# Editing a minibinder against the biofilm growth-associated repressor

The binder covered a largely helical surface of the biofilm growth-associated repressor, where leucines and valines lie among charged side chains. The site ran along one helix, across a short loop and onto a patch shared with the helix near the chain's end.

Target sequence: MVGQIMRAMQNDQIVETNVMDLMQMKSRVIDVADVLKTLSHPDRLFVLCQLVDGEQGAGQLQSNSNLSQSAFSQHLTVLKKAGLVDIRKESQHVYYSLKDERVVSLISQLHNLYCH

The starting design was a 68-residue minibinder with three helices: SSEEEAISLLVEIFKLTVQAGDFEYMKEVMDRAADIVRNAKSPKEAIEGLKEIIEEVKEFKKKKKEAS

The two are predicted to dock like this:
Amino acid sequence: MVGQIMRAMQNDQIVETNVMDLMQMKSRVIDVADVLKTLSHPDRLFVLCQLVDGEQGAGQLQSNSNLSQSAFSQHLTVLKKAGLVDIRKESQHVYYSLKDERVVSLISQLHNLYCH
Amino acid sequence: SSEEEAISLLVEIFKLTVQAGDFEYMKEVMDRAADIVRNAKSPKEAIEGLKEIIEEVKEFKKKKKEAS
């Protein structure tokens, strides 16, 4: 999913290949649209931007985002389901990171476009 | 492929709406894009619909810049 988004962002040309059937196209394209809709939220983008330089603890991330515990938890659940973040638990501490280098590259590009 | 082209168009729509800086508009545009793909009767219809959204977003972005 995210890998397909990253390839599209890095490749300005579309090379026509074999025709795919309508149902397969719809399923994958709609999934991409849903991920992009997930990114269409200022609080979620801000959380992701904080993670560009590395892993952050949940408490620091929530505090910096000025979110209630319930709002923070809901946003992170959405981000995890979208495949954008990973969770690491160590003792009583929870840490979040961007899923992989492809997500890091995506969020960095969006941060630059957002300009704030 | 049509899939690759449609995905590229979605990403372009998203980039343009991010530059406009209006999150409610971004959400609405992505919903409309998904609906166009969901309701399309052919890959060509989906692609044409997404291209129309691109032109709408370009116009919105231009008008918002002029109003600032």

Every structure and binding effect here was computed, and nothing was measured. Each variant was built on the running best and compared with it. Edits always refer to binder residues.

## 1. K27D

After K27D, predicted affinity for the target was lower. Lysine and aspartate alike only grazed target K37 and S40 from helix 2, so the contacts don't explain the loss. The starting design remained the running best.

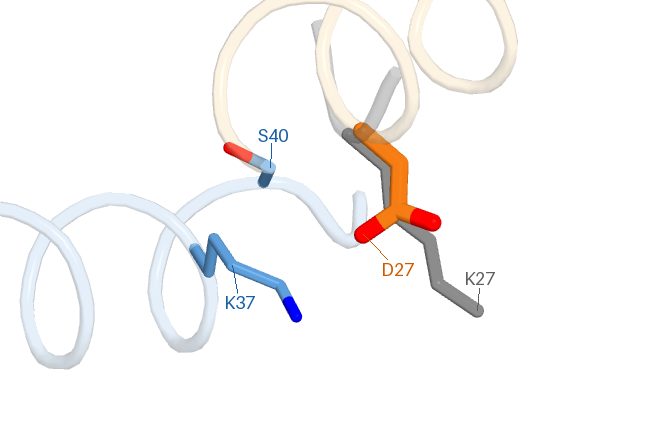
K27D beside target K37 and S40, with the old side chain gray, the new one orange and target residues blue. Each close-up shows one of several predicted models, with close polar atoms joined by dashes; a bond that most other predictions lack is treated as absent in the text.

## 2. I7L

When I7L was modeled, the complex was about as stable as before. On helix 1, isoleucine had rested on target V32, and leucine also reached R28 and V29. However, binder E3 lost its salt bridge to target R28, one of several shifts that may have offset the gain. I7 stayed.

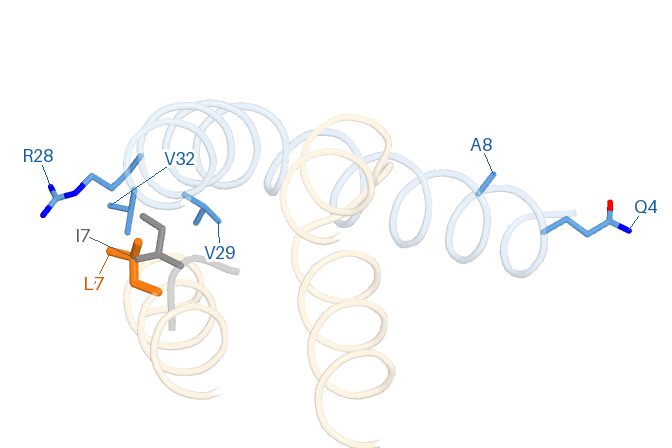
I7L with target R28, V29 and V32.

## 3. F23E

My read on F23E from the prediction: a loss in affinity. The phenylalanine on helix 2 had lain against target S40, H41, P42, L45 and Y114, whereas glutamate reached only P42. A flexible, charged side chain was probably a poor substitute for a broad ring on this largely nonpolar patch. F23 was retained.

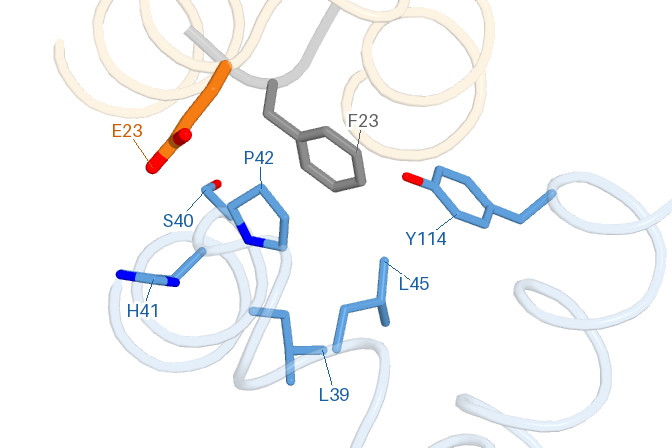
F23E with target S40, H41, P42, L45 and Y114.

## 4. S2M/F23G/K27Y/K41M

The variant carrying S2M/F23G/K27Y/K41M underperformed the running best in predicted binding and was dropped. Glycine left position 23 just brushing target S40. Binder Y27 settled against target K37, while neither new methionine made substantial contact. Losing the ring is a plausible cause, as with F23E, though the edits weren't separated.

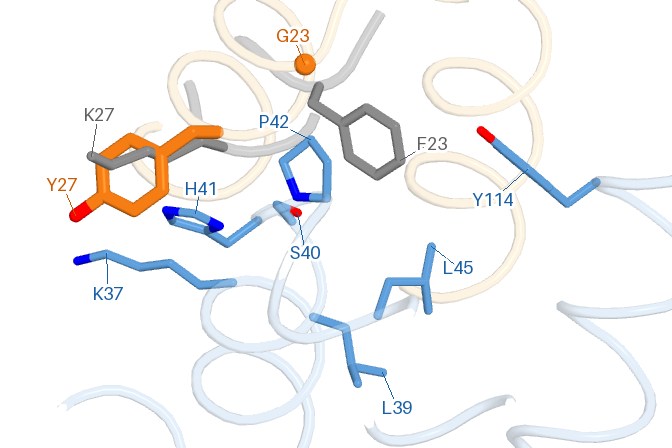
F23G and K27Y with target K37, S40, H41, P42, L45 and Y114.

## 5. V11L/V18L/F23W/E52K

Binding after V11L/V18L/F23W/E52K was predicted to be stronger, making this the running best. On helix 1, L11 pressed against target L36, which valine had hardly reached, and L18 added target L45 to its contact with Y114. Tryptophan covered the same patch as phenylalanine, and K52 on helix 3 had no lasting target contact. Fuller hydrophobic packing probably helped, but no single edit could take the credit.

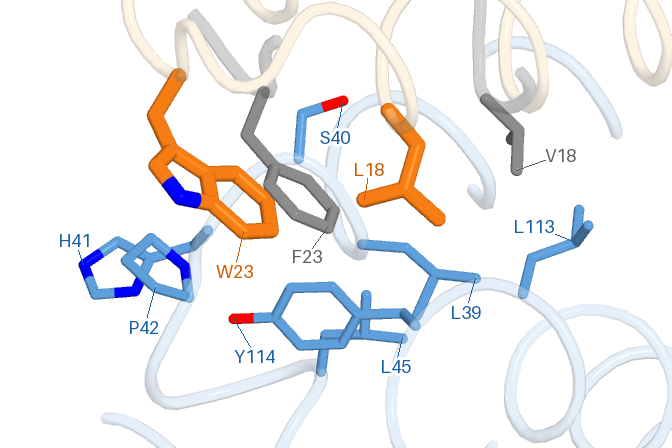
F23W and V18L with target S40, H41, P42, L45, L113 and Y114.

## 6. K15L/L18F

After K15L/L18F, computed affinity fell, and both edits were discarded. Binder K15 had hydrogen-bonded to target Q109 and lain along L110 and L113, all of which leucine gave up. Lysine's long stem and polar tip seem suited to that mixed surface. Binder F18 kept target L45 and Y114 and added L113, but its own effect was unclear.

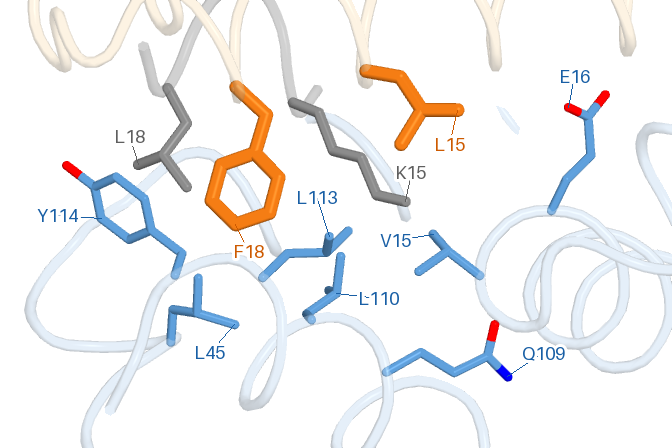
L18F and K15L with target L45, Q109, L110, L113 and Y114.

## 7. M26L

When M26L was modeled, the complex was stabilized, giving a new running best. Both side chains sat against target S40 from helix 2, and binder D31 lost some packing on target K37. The contacts don't account for the gain, although the less flexible leucine may cost less to hold in place.

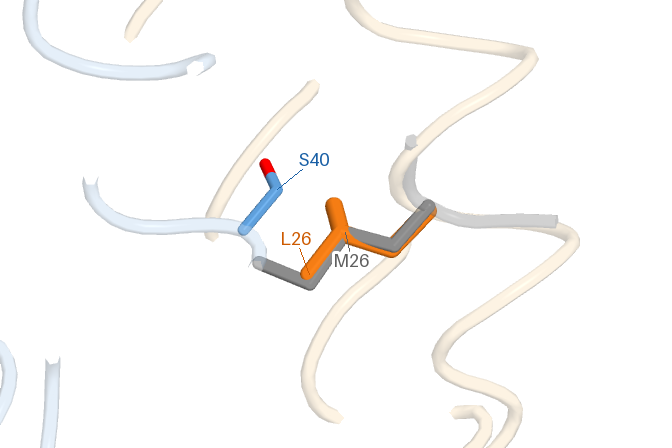
M26L beside target S40.

## 8. A6R/F14Y/M30L/V37S

For A6R/F14Y/M30L/V37S, the prediction suggested no real difference in affinity. Binder Y14 kept the ring's contacts with target L36, L39 and L110 and added a hydrogen bond to the L39 backbone. R6 and L30 kept their predecessors' partners, but S37 largely let go of target V29 and I30. Gains and losses may have canceled, and none of the edits was kept.

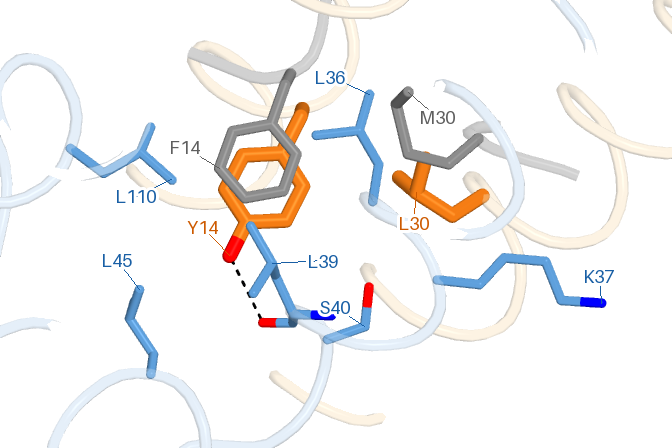
F14Y and M30L with target L36, K37, L39 and L110.

## 9. F14Y/D31T/V37I/R38H

With F14Y/D31T/V37I/R38H, the binder roughly matched the running best in predicted binding and did not replace it. Tyrosine again bonded to the backbone of target L39, and I37 packed much as valine had. On helix 2, D31T removed a salt bridge to target K37. R38H lost one to target D34, along with packing on I30, but also removed a positive charge near K37.

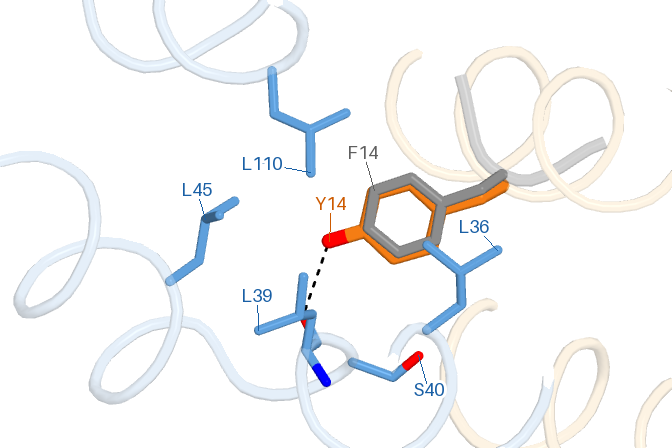
F14Y with target L36, L39 and L110.

## 10. S68Q

Modeled binding after S68Q was essentially the same. Neither side chain at the binder's last position held any contact with the target, so the serine stayed.

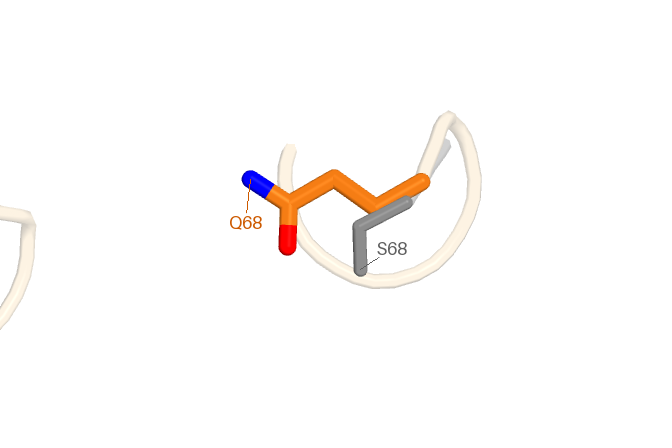
S68Q, with the old binder laid onto the new pose and no target residue close enough to draw.

## 11. M30R

After M30R, predicted affinity was about unchanged. Arginine's stem lay on target L36 and K37 as methionine had, and it added a hydrogen bond to S40. Meanwhile, helix 1 traded contacts with target V29 for others with M25 and L36. The extra bond brought no net benefit, and M30 was retained.

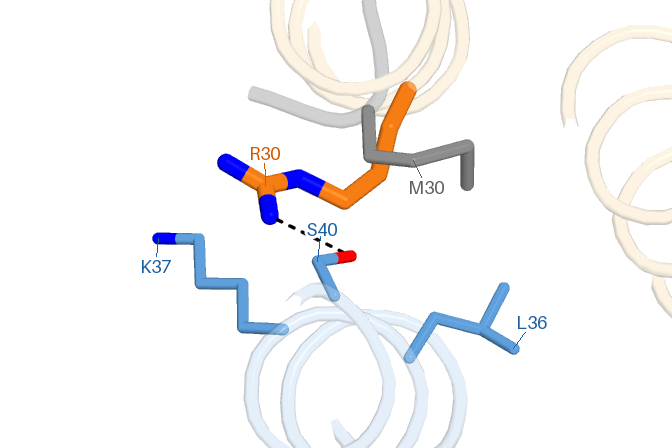
M30R with target L36, K37 and S40.

## 12. A6T/F14Y

Modeling A6T/F14Y gave a more stable complex, which became the running best. Threonine rested on target V29 as alanine had, and Y14 again reached the backbone of target L39. Binder W23 also gained a hydrogen bond to target Y114. These bonds may have helped, but F14Y had appeared in two neutral variants, so the credit belongs to the pair.

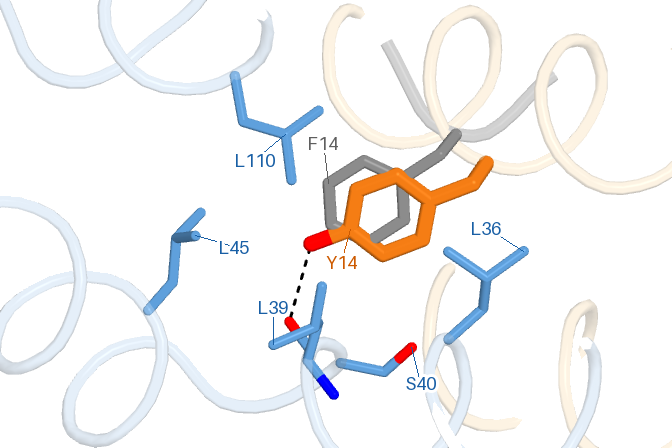
F14Y with target L36, L39, S40 and L110.

## 13. K15R/R38Y

I read the prediction for K15R/R38Y as a loss in affinity, so neither edit was carried forward. Binder R15 kept target L113 but lost L110 and the bond to Q109. Binder Y38 swapped the salt bridge with target D34 for a hydrogen bond and lost the backbone bond to K26. The bond from binder W23 to target Y114 also disappeared. Either edit could have been responsible.

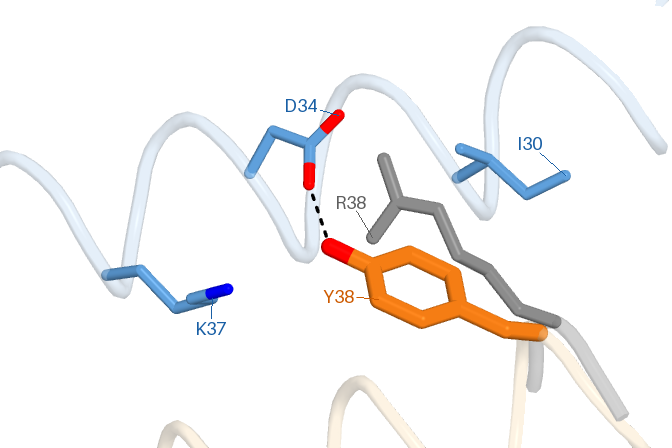
R38Y with target I30, D34 and K37.

## 14. L11V/W23F/L26M/D31G

The binder carrying L11V/W23F/L26M/D31G fell far short of the running best in computed binding and was set aside. V11 withdrew from target L36, F23 could not hydrogen-bond to target Y114, and G31 gave up the salt bridge to target K37. M26 still touched target S40, while binder K15 lost its bond to target Q109. Several setbacks probably added up.

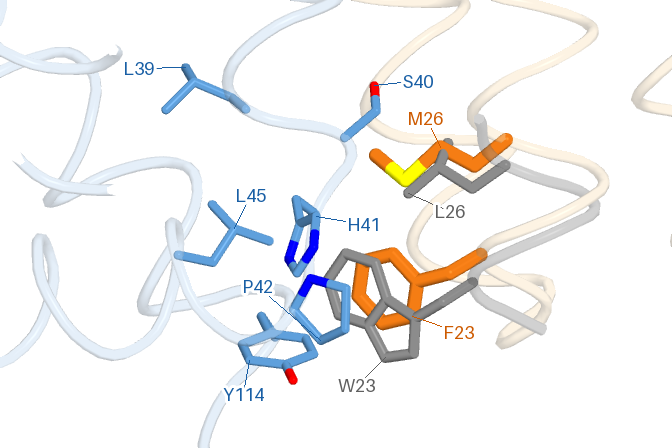
W23F and L26M with target S40, H41, P42, L45 and Y114.

## 15. Y14L

Binding after Y14L was expected to be weaker, so tyrosine stayed. Leucine still touched target L36 and L110 but lost both the packing and the backbone bond at L39. The site appears to prefer an aromatic ring's reach, though this edit removed ring and hydroxyl together and could not distinguish their roles.

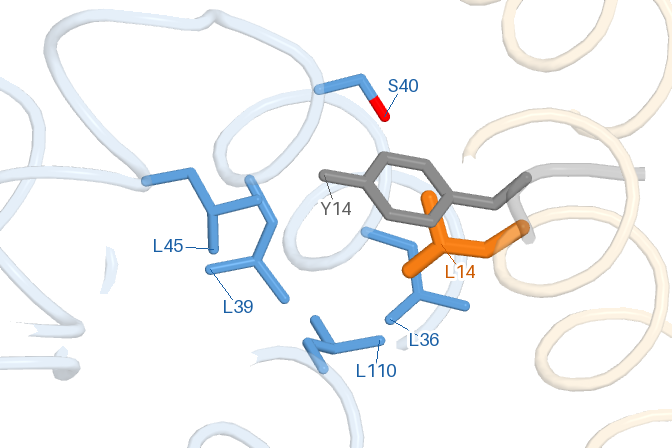
Y14L with target L36, L39 and L110.

## 16. L18F

After L18F, predicted affinity was far lower. Phenylalanine kept target Y114 but exchanged L45 for L113, and binder W23 lost both its contact with target L45 and its bond to Y114. The ring may have been too bulky beside the tryptophan. This agrees with the loss in variant 6, although F18 still reached target L45 there. Leucine was retained.

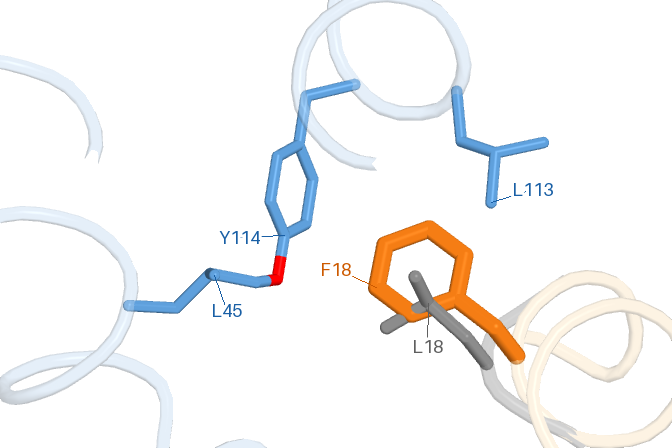
L18F with target L45, L113 and Y114.

## 17. L11V

When L11V was modeled, the complex was destabilized, and the edit was dropped. The shorter valine only skimmed target L36, and binder W23 again lost its hold on target L45 and its bond to Y114. Tested alone, this reversal suggested that leucine's extra reach helped seat the wider interface.

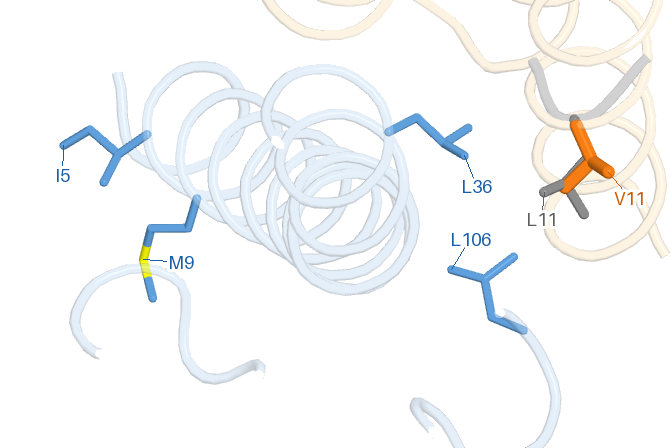
L11V with target I5, M9, L36 and L106.

## The overall best design

Variant 12 was the best overall, carrying A6T/V11L/F14Y/V18L/F23W/M26L/E52K relative to the start. It was predicted to bind far better than the starting design, with a confidently modeled interface.

Final sequence: SSEEETISLLLEIYKLTLQAGDWEYLKEVMDRAADIVRNAKSPKEAIEGLKKIIEEVKEFKKKKKEAS

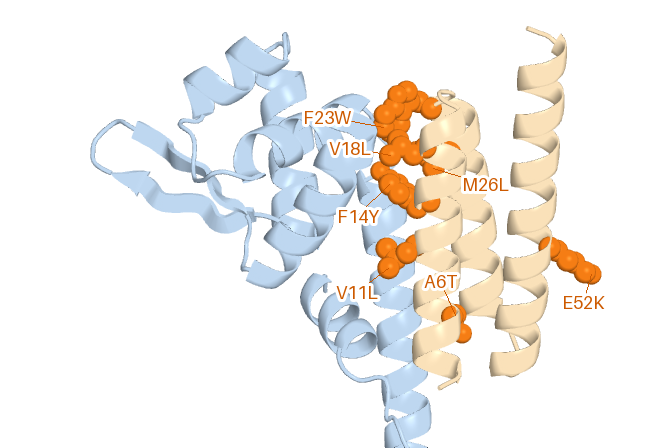
The final complex, with the target pale blue, the binder pale orange and side chains that differ from the start as orange spheres.

## What this target wants from a binder

The predictions favor a closely fitted hydrophobic core from helices 1 and 2. It had leucine at binder position 11 against target L36, tyrosine at 14 reaching target L39, and leucine at 18 against target L45 and Y114. Position 23 called for a broad aromatic side chain over the target's S40–P42 stretch, where tryptophan could also bond to Y114. Leucine beat methionine at 26, beside target S40.

Around that core, the best models kept binder K15 against target Q109, L110 and L113, with salt bridges from binder D31 to target K37 and binder R38 to target D34. These residues were only changed alongside others, so their individual value is less certain. Binder positions 7, 30 and 68 tolerated the substitutions tried.

The predictions argue against shortening binder L11, removing the ring at 14 or 23, putting phenylalanine at 18, or placing aspartate at 27. Extra contacts alone did not reliably improve predicted binding, and side chains that fitted both the target and their own neighbors appeared to matter more.